Engineer: The target is the bacterial ribonuclease VapC: MGDRGTQASSDRPGWQNGCGSRQRSSEGRTGSRRLIVLDASSAVELLGGSPAAVGVATIIESERGTVPAHFDAEVYAAFRRRFRQGLVDRDRLEFVARRLPSLPVERVSLTSLLWEAHLLADRLSSSDAFYVALARLHDCELVTSDGRLARDAFDLAHIRLITAPETSL

The starting design is a 73-residue minibinder: MKHFFQVHELWKGAKEFEKEEKIFLRLLKKYGDLSKKEFKKIYIKEAKKELGSNLPKAIFFFAILYGFYVRRR

Folding the sequences together gives this model.
Amino acid sequence: MGDRGTQASSDRPGWQNGCGSRQRSSEGRTGSRRLIVLDASSAVELLGGSPAAVGVATIIESERGTVPAHFDAEVYAAFRRRFRQGLVDRDRLEFVARRLPSLPVERVSLTSLLWEAHLLADRLSSSDAFYVALARLHDCELVTSDGRLARDAFDLAHIRLITAPETSL
Amino acid sequence: MKHFFQVHELWKGAKEFEKEEKIFLRLLKKYGDLSKKEFKKIYIKEAKKELGSNLPKAIFFFAILYGFYVRRR
């Protein structure tokens, strides 16, 4: 008798404005979805299923992710490397290839980030510079599980370091 | 030999992900109008019941699947 439709939609289609006087920042009224930059190490934790994956999954559940466009190549390369080392099987590698495109992150072109990344090039690897540049341009956190990146960029961007949760007894 | 690949992983592979995904999508169709908190409670209960998922695993799968299917834009 009851027909239960589920409507999975983005937070609010259409216009929300009203006469609100103030701009909406990264804390929208619907969903509280702050923007964050996700690096490749975090996605490797997530898609590899490590204990740290829980923290990354919570972020993509609740926040808006954005990444520089080389992100996908870096994540896939990391899984290829693990596959060659026998640490990841073929099923996991193929899962990554199929599901990484569905990760809910906005991909930003590298050309749009290049000047900001150039300004960071004396402090960071070229690859890391694009992630930090993106975080700086949006004035948002960079989420990483890479302690080296967190140390190298601590005064360049707001860093959220993801670690494995404490193992319960 | 194969167990070396999965000794420290939260979940074992694509088949396990897909089993959780099928449950998630079925429940989303039925309960997607509920608040996230209420829907999450339902998912965790059903994943434990149908698949034996422990709490950390169920929390992980809810979060990633919610991100993939509810938050994708």
């Amino acid at each position: 008798m009851g027909d239960r439709g589920t409507q999975a939609s983005s937070d609010r289609p259409g216009w929300q404005n009203g006469c609100g006087s103030r701009q909406r920042s990264s804390e929208g009224r619907t969903g509280s979805r702050r923007l964050i930059v996700l690096d490749a190490s975090s996605a490797v934790e997530l898609l590899g299923g490590s204990p740290a994956a829980v923290g990354v999954a919570t972020i993509i559940e609740s926040e808006r992710g954005t990444v520089p466009a080389h992100f996908d190549a870096e994540v896939y390369a990391a899984f290829r490397r693990r596959f060659r080392q026998g640490l990841v099987d073929r099923d996991r590698l193929e899962f990554v290839a199929r599901r990484l495109p569905s990760l809910p992150v906005e991909r930003v072109s590298l050309t749009s980030l290049l000047w900001e990344a150039h300004l960071l090039a004396d402090r960071l690897s070229s690859s890391d510079a694009f992630y930090v540049a993106l975080a700086r341009l949006h004035d948002c956190e960079l989420v990483t599980s890479d302690g080296r990146l967190a140390r190298d960029a601590f005064d360049l961007a707001h860093i959220r370091l993801i670690t494995a949760p404490e193992t319960s007894l | 030999m194969k167990h070396f690949f999965q000794v420290h992983e939260l979940w074992k592979g694509a088949k396990e992900f897909e089993k959780e995904e099928k449950i998630f999508l079925r429940l989303l169709k039925k309960y997607g109008d509920l608040s996230k908190k209420e829907f999450k409670k339902i998912y965790i209960k059903e994943a434990k019941k149908e698949l034996g998922s422990n709490l950390p695993k169920a929390i992980f799968f809810f979060a990633i699947l919610y991100g993939f299917y509810v938050r994708r834009r």

How does it sit?

Analyst: All structures and outcomes here are computed, not measured, and real binding may differ. The binder's third helix lays Phe60, Ala63, Ile64 and Phe68 across target Leu46, Val54, Ala57, Ile60 and Pro104. Binder Leu10 and Trp11, in a loop, meet target Gly49, while the first helix covers target Phe95 and Arg99. Binder Glu9, Glu21 and Lys36 form salt bridges with target Arg92, Arg99 and Glu61, respectively.

Engineer: With that as the incumbent, consider the binder mutations Leu10Asn/Tyr69Gln. Do they raise, lower, or preserve binding?

Analyst: They lower predicted binding sharply. Leu10 rests against target Gly49 and Val54, while Tyr69 only grazes target Arg99. The mutant cannot be placed reliably. Losing the nonpolar leucine seems the likelier cause, though neither mutation is isolated.

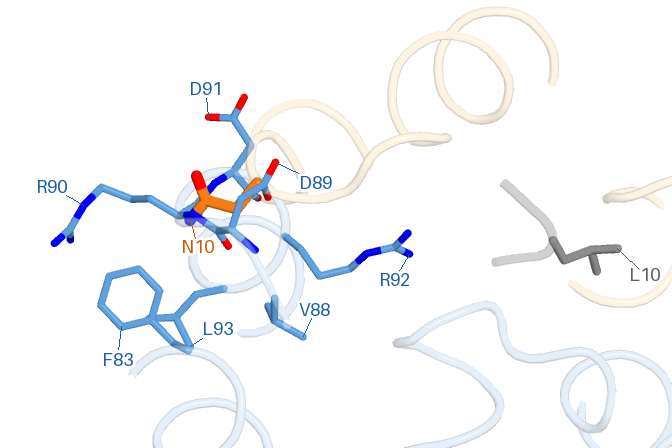
Leu10Asn overlaid on the incumbent's pose, with the old side chain gray, the new one orange, and target residues including Asp91 and Arg92 blue. Each close-up shows one of several predicted models, with close polar atoms joined by dashes; the text counts only contacts that most of the models share.

Engineer: Is Asp33Thr/Arg72Glu harmful or helpful?

Analyst: Harmful, the prediction suggests. Binder loop position 33 has no stable target contact either way, and Arg72 merely brushes target Pro104. That touch disappears, the pose shifts, and binder Arg71 loses its hydrogen bond to the backbone of target Glu61. The charge reversal may unsettle its neighbour.

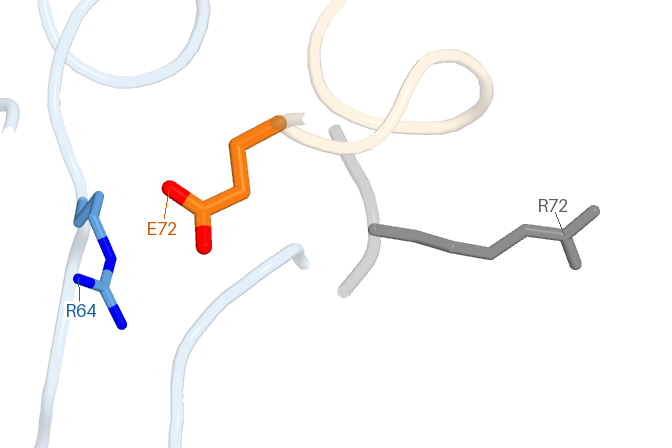
Arg72Glu with target Arg64, the incumbent overlaid on the new pose.

Engineer: Does Glu21Gln/Pro56Leu do anything to binding at all?

Analyst: Yes, it is predicted to weaken it. Leu56, in the third helix, gains contact with target Val54, but Gln21 offers target Arg99 only a hydrogen bond in place of a salt bridge. Binder Tyr69 also bonds to that arginine, and Phe68 leaves target Ser102. The lost charge pairing may outweigh the gains.

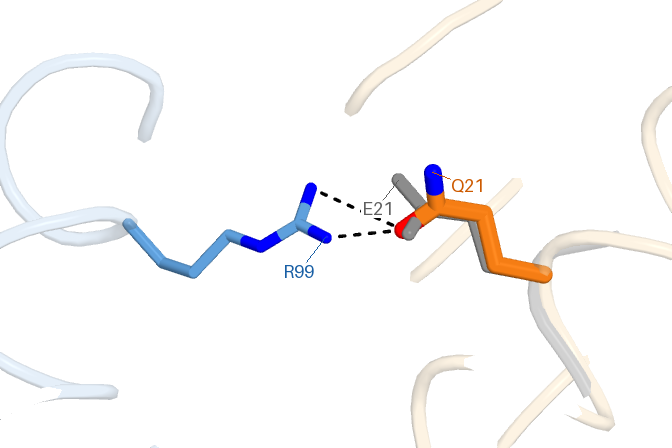
Glu21Gln with target Arg99.

Engineer: Up, down, or flat: binding after Phe17Asp/Arg71Asn?

Analyst: Far down, as modelled, with no dependable pose. Phe17 lies against target Phe95 and Arg99, a surface that a short, charged aspartate would probably cover poorly. Arg71 touches target Arg33 and bonds to the backbone of target Glu61, so this pair alone cannot assign the blame.

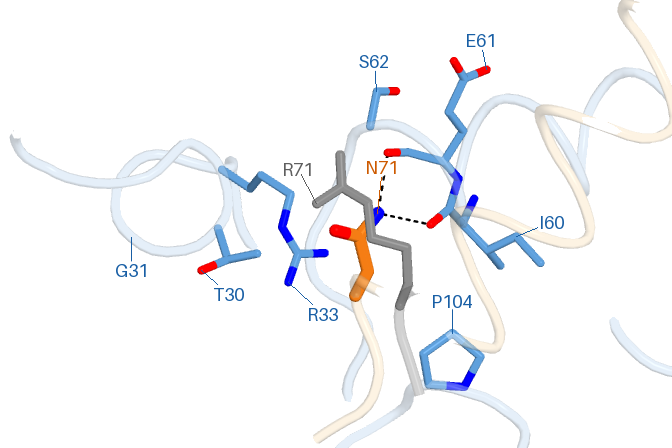
Arg71Asn with target Arg33, Ile60 and Glu61.

Engineer: Consider Ala14Pro. Does it raise, lower, or preserve binding?

Analyst: It preserves predicted binding, so the incumbent stays. In the first helix, proline keeps alanine's contact with target Phe95 and adds target Asp91 and Arg92. The pose shifts, and the backbone of binder Lys12 bonds to target Arg92. Extra contacts need not bring an advantage.

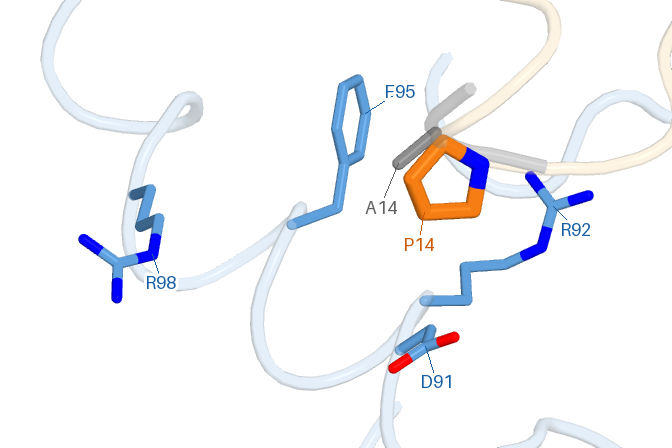
Ala14Pro with target Asp91, Arg92 and Phe95.

Engineer: Is Ala63Tyr/Ile64Leu harmful or helpful?

Analyst: Harmful, by prediction. Position 63 still meets target Ala57 and Glu61, and position 64 target Leu46. But the binder shifts, and its Leu10, Phe60 and Phe62 lose packing against target Gly49, Leu46 and Glu61, respectively. The bulky tyrosine may push the helix out of place.

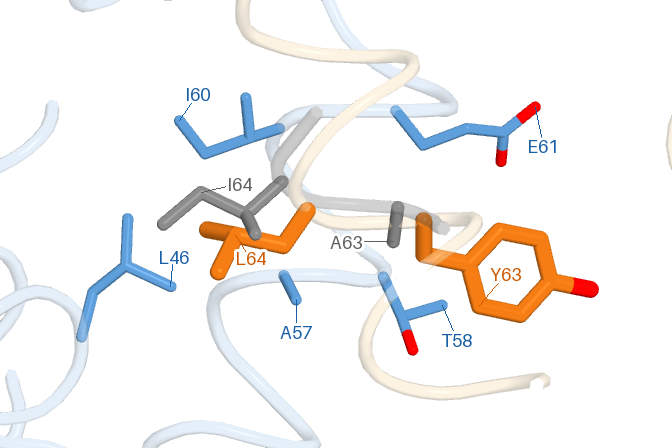
Ala63Tyr/Ile64Leu with target Leu46, Ala57 and Glu61.

Engineer: Does Glu9Gly/Ala63Leu do anything to binding?

Analyst: Yes, it weakens modelled binding. Glycine gives up the salt bridge to target Arg92, and Leu63 reaches target Thr58. In the shifted pose, binder Arg71 gains a salt bridge with target Glu61, but binder Phe62 again loses touch with that residue. Bulk at position 63 is a recurring suspect.

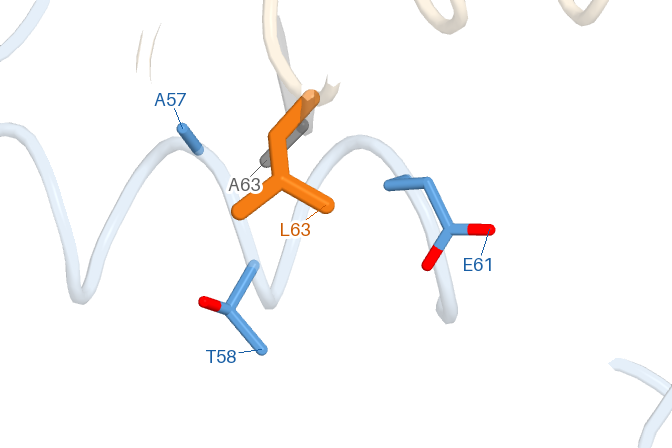
Ala63Leu with target Ala57, Thr58 and Glu61.

Engineer: Up, down, or flat after Phe17Asp/Phe62Leu?

Analyst: Predicted binding is far down. The aromatic rings against target Phe95, Arg99 and Glu61 are gone, and no trustworthy pose emerges. Both mutants carrying Phe17Asp fail this way, which points toward that mutation.

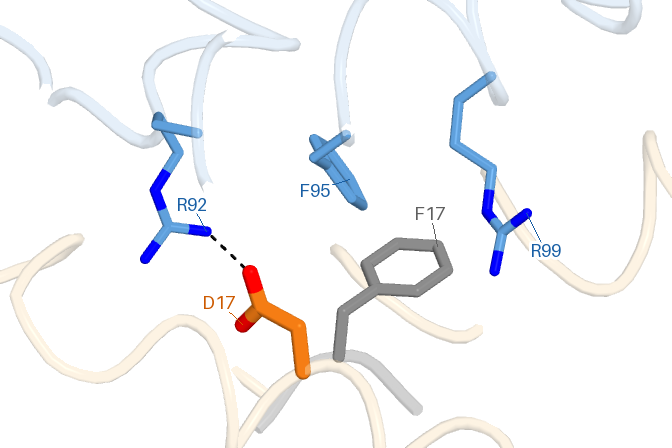
Phe17Asp with target Arg92, Phe95 and Arg99.

Engineer: Consider Arg71Asn alone. Does it raise, lower, or preserve binding?

Analyst: It raises predicted binding, and this mutant becomes the incumbent. Arginine in this loop puts a positive charge beside target Arg33. Neutral asparagine keeps that contact, presumably without the repulsion, and bonds to the backbone of target Ile60 as well as Glu61 as the pose shifts. This further implicates Phe17Asp in the earlier pairing.

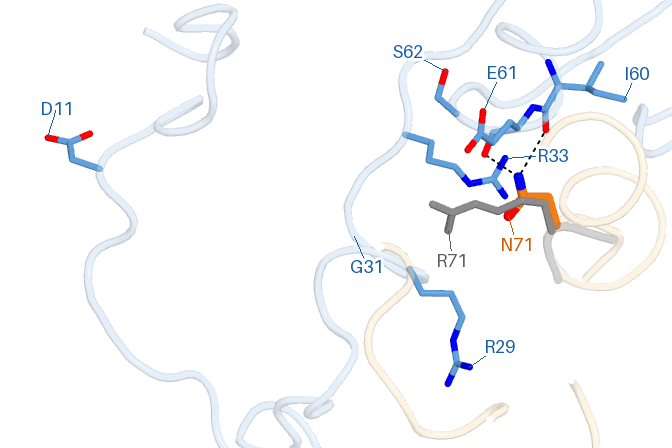
Arg71Asn with target Arg33, Ile60, Glu61 and Ser62.

Engineer: Is Lys36Glu/Gly67Ser harmful or helpful?

Analyst: Harmful, as computed. Lys36, in the second helix, pairs with target Glu61, and Gly67 skims target Ile60, Glu61 and Pro104. The mutant sits differently, with neither new residue holding a contact. Glutamate facing glutamate is a plausible cause.

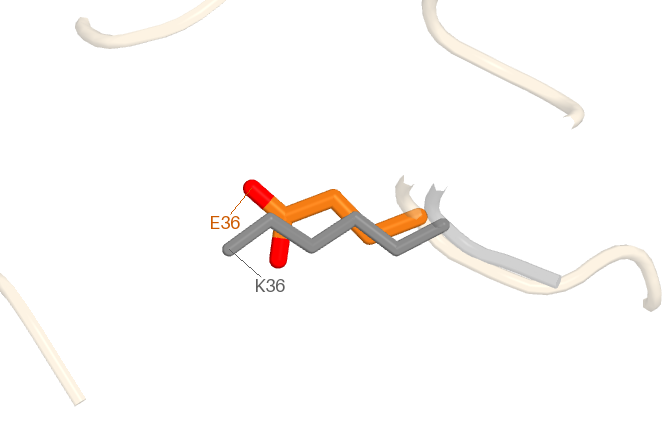
Lys36Glu with the incumbent overlaid on the new pose and no target residue near enough to draw.

Engineer: Does Glu9Ile/Leu34Glu do anything at all?

Analyst: Not really, it is predicted to be neutral and is not kept. Binder loop position 34 has no lasting target contact before or after. Isoleucine drops the salt bridge to target Arg92, and binder Leu10 leaves target Val54, at little apparent cost.

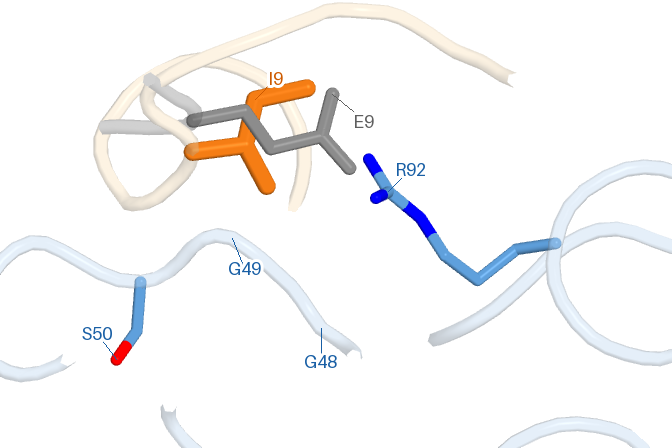
Glu9Ile with target Gly48, Gly49 and Arg92.

Engineer: Up, down, or flat: binding after Lys40Arg/Tyr66Glu?

Analyst: Steeply down in the prediction, leaving the pose uncertain. Tyr66 leans on target Glu61, which Lys40 scarcely reaches. Arginine conserves the charge at position 40, so another acid placed near target Glu61 looks more suspect.

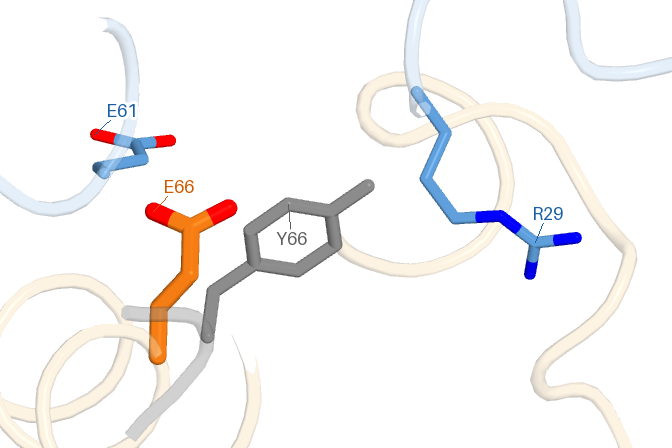
Tyr66Glu overlaid on the incumbent's pose, with target Arg29 and Glu61.

Engineer: Consider Trp11Phe/Gly67Ser. Does it raise, lower, or preserve binding?

Analyst: It raises expected binding, and both mutations join Arg71Asn in the incumbent. Phe11 keeps tryptophan's contacts with target Gly49, Arg92 and Phe95, but not Leu47. Ser67, in the third helix, now nestles against target Ile60 and Pro104 and hydrogen bonds to the backbone of target Ile60 and Glu61. Its small polar side chain may supply the gain, though neither mutation is isolated. Its fit here also suggests that Lys36Glu causes the earlier loss.

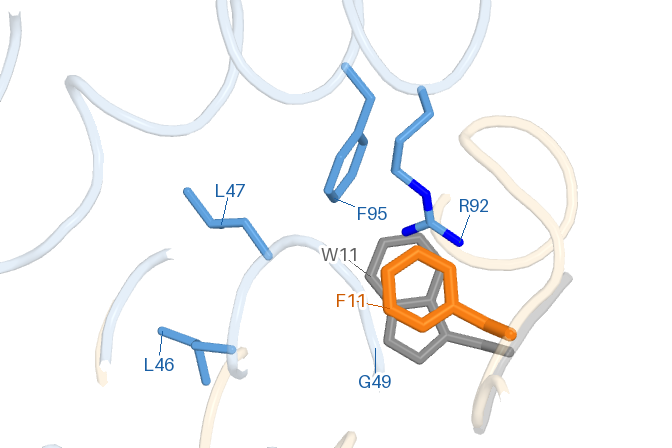
Trp11Phe with target Leu47, Gly49, Arg92 and Phe95.

Engineer: Is Phe11Trp/Ala63Lys harmful or helpful?

Analyst: Very harmful, by prediction. Tryptophan regains target Leu47 and lysine bonds to target Thr58, but binder Ala14, Phe17 and Phe62 lose interactions with target Asp91, Arg99 and Glu61, respectively. Earlier incumbents tolerate tryptophan, so a long side chain at position 63 is the likelier problem, even with a charge opposite to target Glu61.

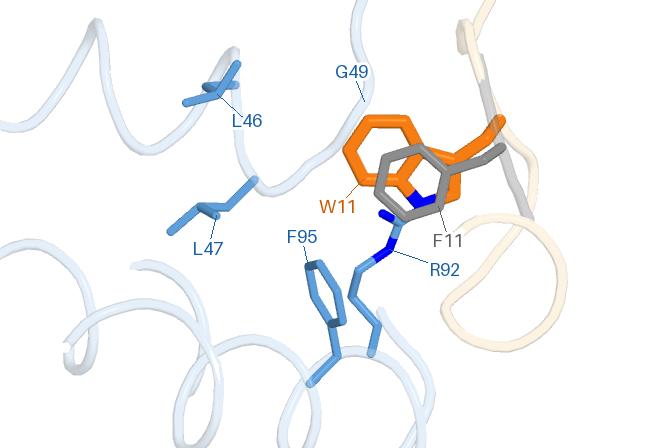
Phe11Trp with target Leu47, Gly49, Arg92 and Phe95.

Engineer: Does Asn71Glu do anything to binding?

Analyst: Yes, it greatly weakens predicted binding. Asparagine's hydrogen bonds with target Arg33 and Glu61 vanish, and the binder adopts another pose. An acid might seem a good partner for target Arg33, but it cannot donate a side-chain hydrogen bond to the backbone and may be repelled by target Glu61.

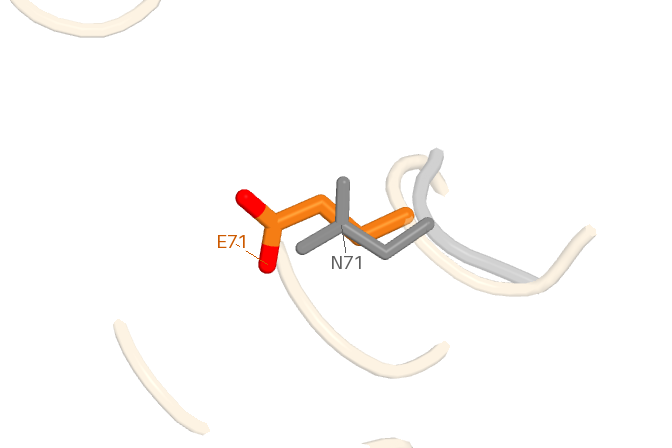
Asn71Glu with the incumbent overlaid on the new pose and no target residue within drawing range.

Engineer: Up, down, or flat after Arg72Val?

Analyst: Flat, as modelled, so arginine stays. Either residue only brushes target Pro104. The positive charge seems dispensable, so the loss with Asp33Thr/Arg72Glu may reflect the added acid or the partner mutation.

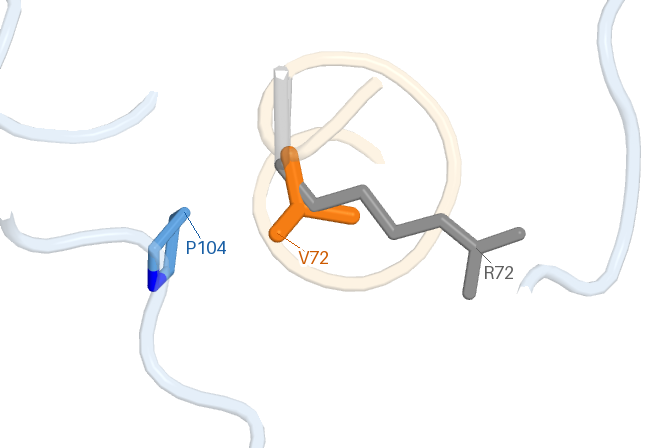
Arg72Val with target Pro104, the incumbent overlaid on the new pose.

Engineer: Consider Glu9Met. Does it raise, lower, or preserve binding?

Analyst: It preserves computed binding, and the incumbent stands. Methionine trades the salt bridge with target Arg92 for packing against target Gly49. As a lone mutation, it is the clearest sign that this bridge is optional.

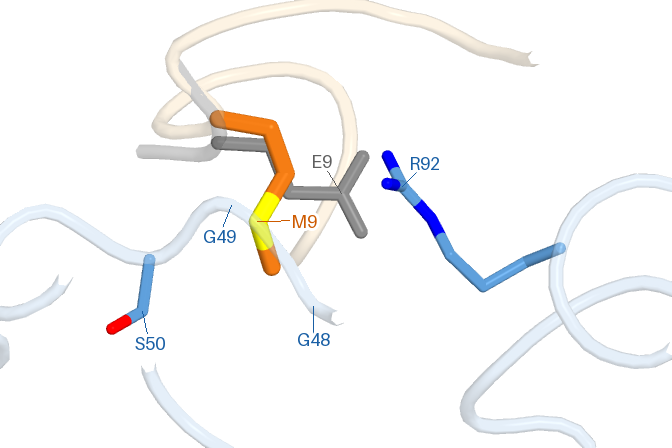
Glu9Met with target Gly49, Ser50 and Arg92.

Engineer: Is His8Glu/Glu9Tyr harmful or helpful?

Analyst: Neither, the prediction suggests, and it is not kept. Loop position 8 stays at the fringe near target Pro51, while Tyr9 gives up target Arg92 to lie against target Ser50. This tolerance suggests that Ala63Leu drives the loss in Glu9Gly/Ala63Leu, although glycine's flexibility could contribute.

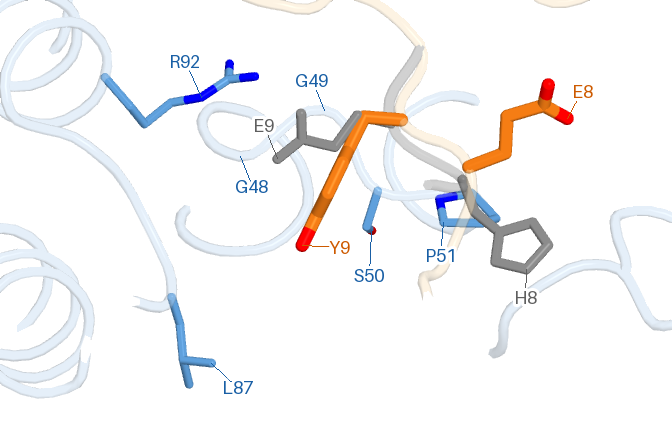
His8Glu/Glu9Tyr with target Ser50, Pro51 and Arg92.

Engineer: Which design is best overall?

Analyst: The one carrying Trp11Phe/Gly67Ser/Arg71Asn, predicted to be far better than the start, with a confidently modelled interface: MKHFFQVHELFKGAKEFEKEEKIFLRLLKKYGDLSKKEFKKIYIKEAKKELGSNLPKAIFFFAILYSFYVNRR

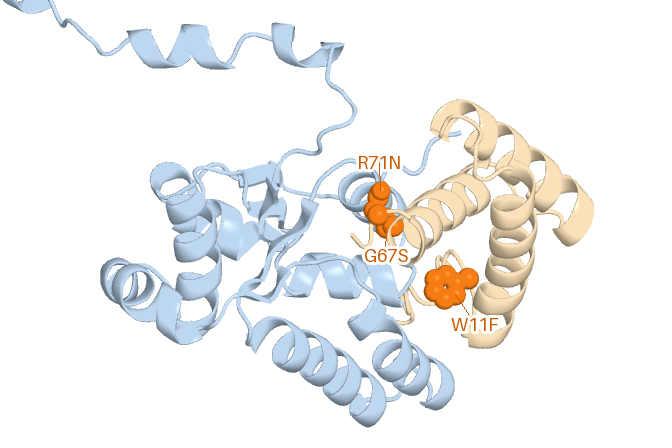
The final complex, with the target pale blue, the binder pale orange, and Trp11Phe/Gly67Ser/Arg71Asn as orange spheres.

Engineer: So what does this target want from a binder?

Analyst: The predictions favor nonpolar cover over two patches. Aromatic binder residues at 11 and 17 lie on target Phe95, while binder Leu10, Phe60, Ile64 and Phe68 cover the surface around target Leu46, Val54 and Pro104. They favor small Ala63 against target Ala57, and neutral hydrogen bond donors, Ser67 and Asn71, at the target backbone around Ile60 and Glu61. Binder Glu21 and Lys36 appear worth keeping opposite target Arg99 and Glu61, whereas binder position 9 accepts varied side chains, 14 accepts proline, and 72 accepts valine.

They disfavor either charge tried at binder position 71. On the less direct evidence of paired mutations, they also disfavor bulk at 63, small polar replacements at 10 and 17, and acids at 36 or 66, facing target Glu61.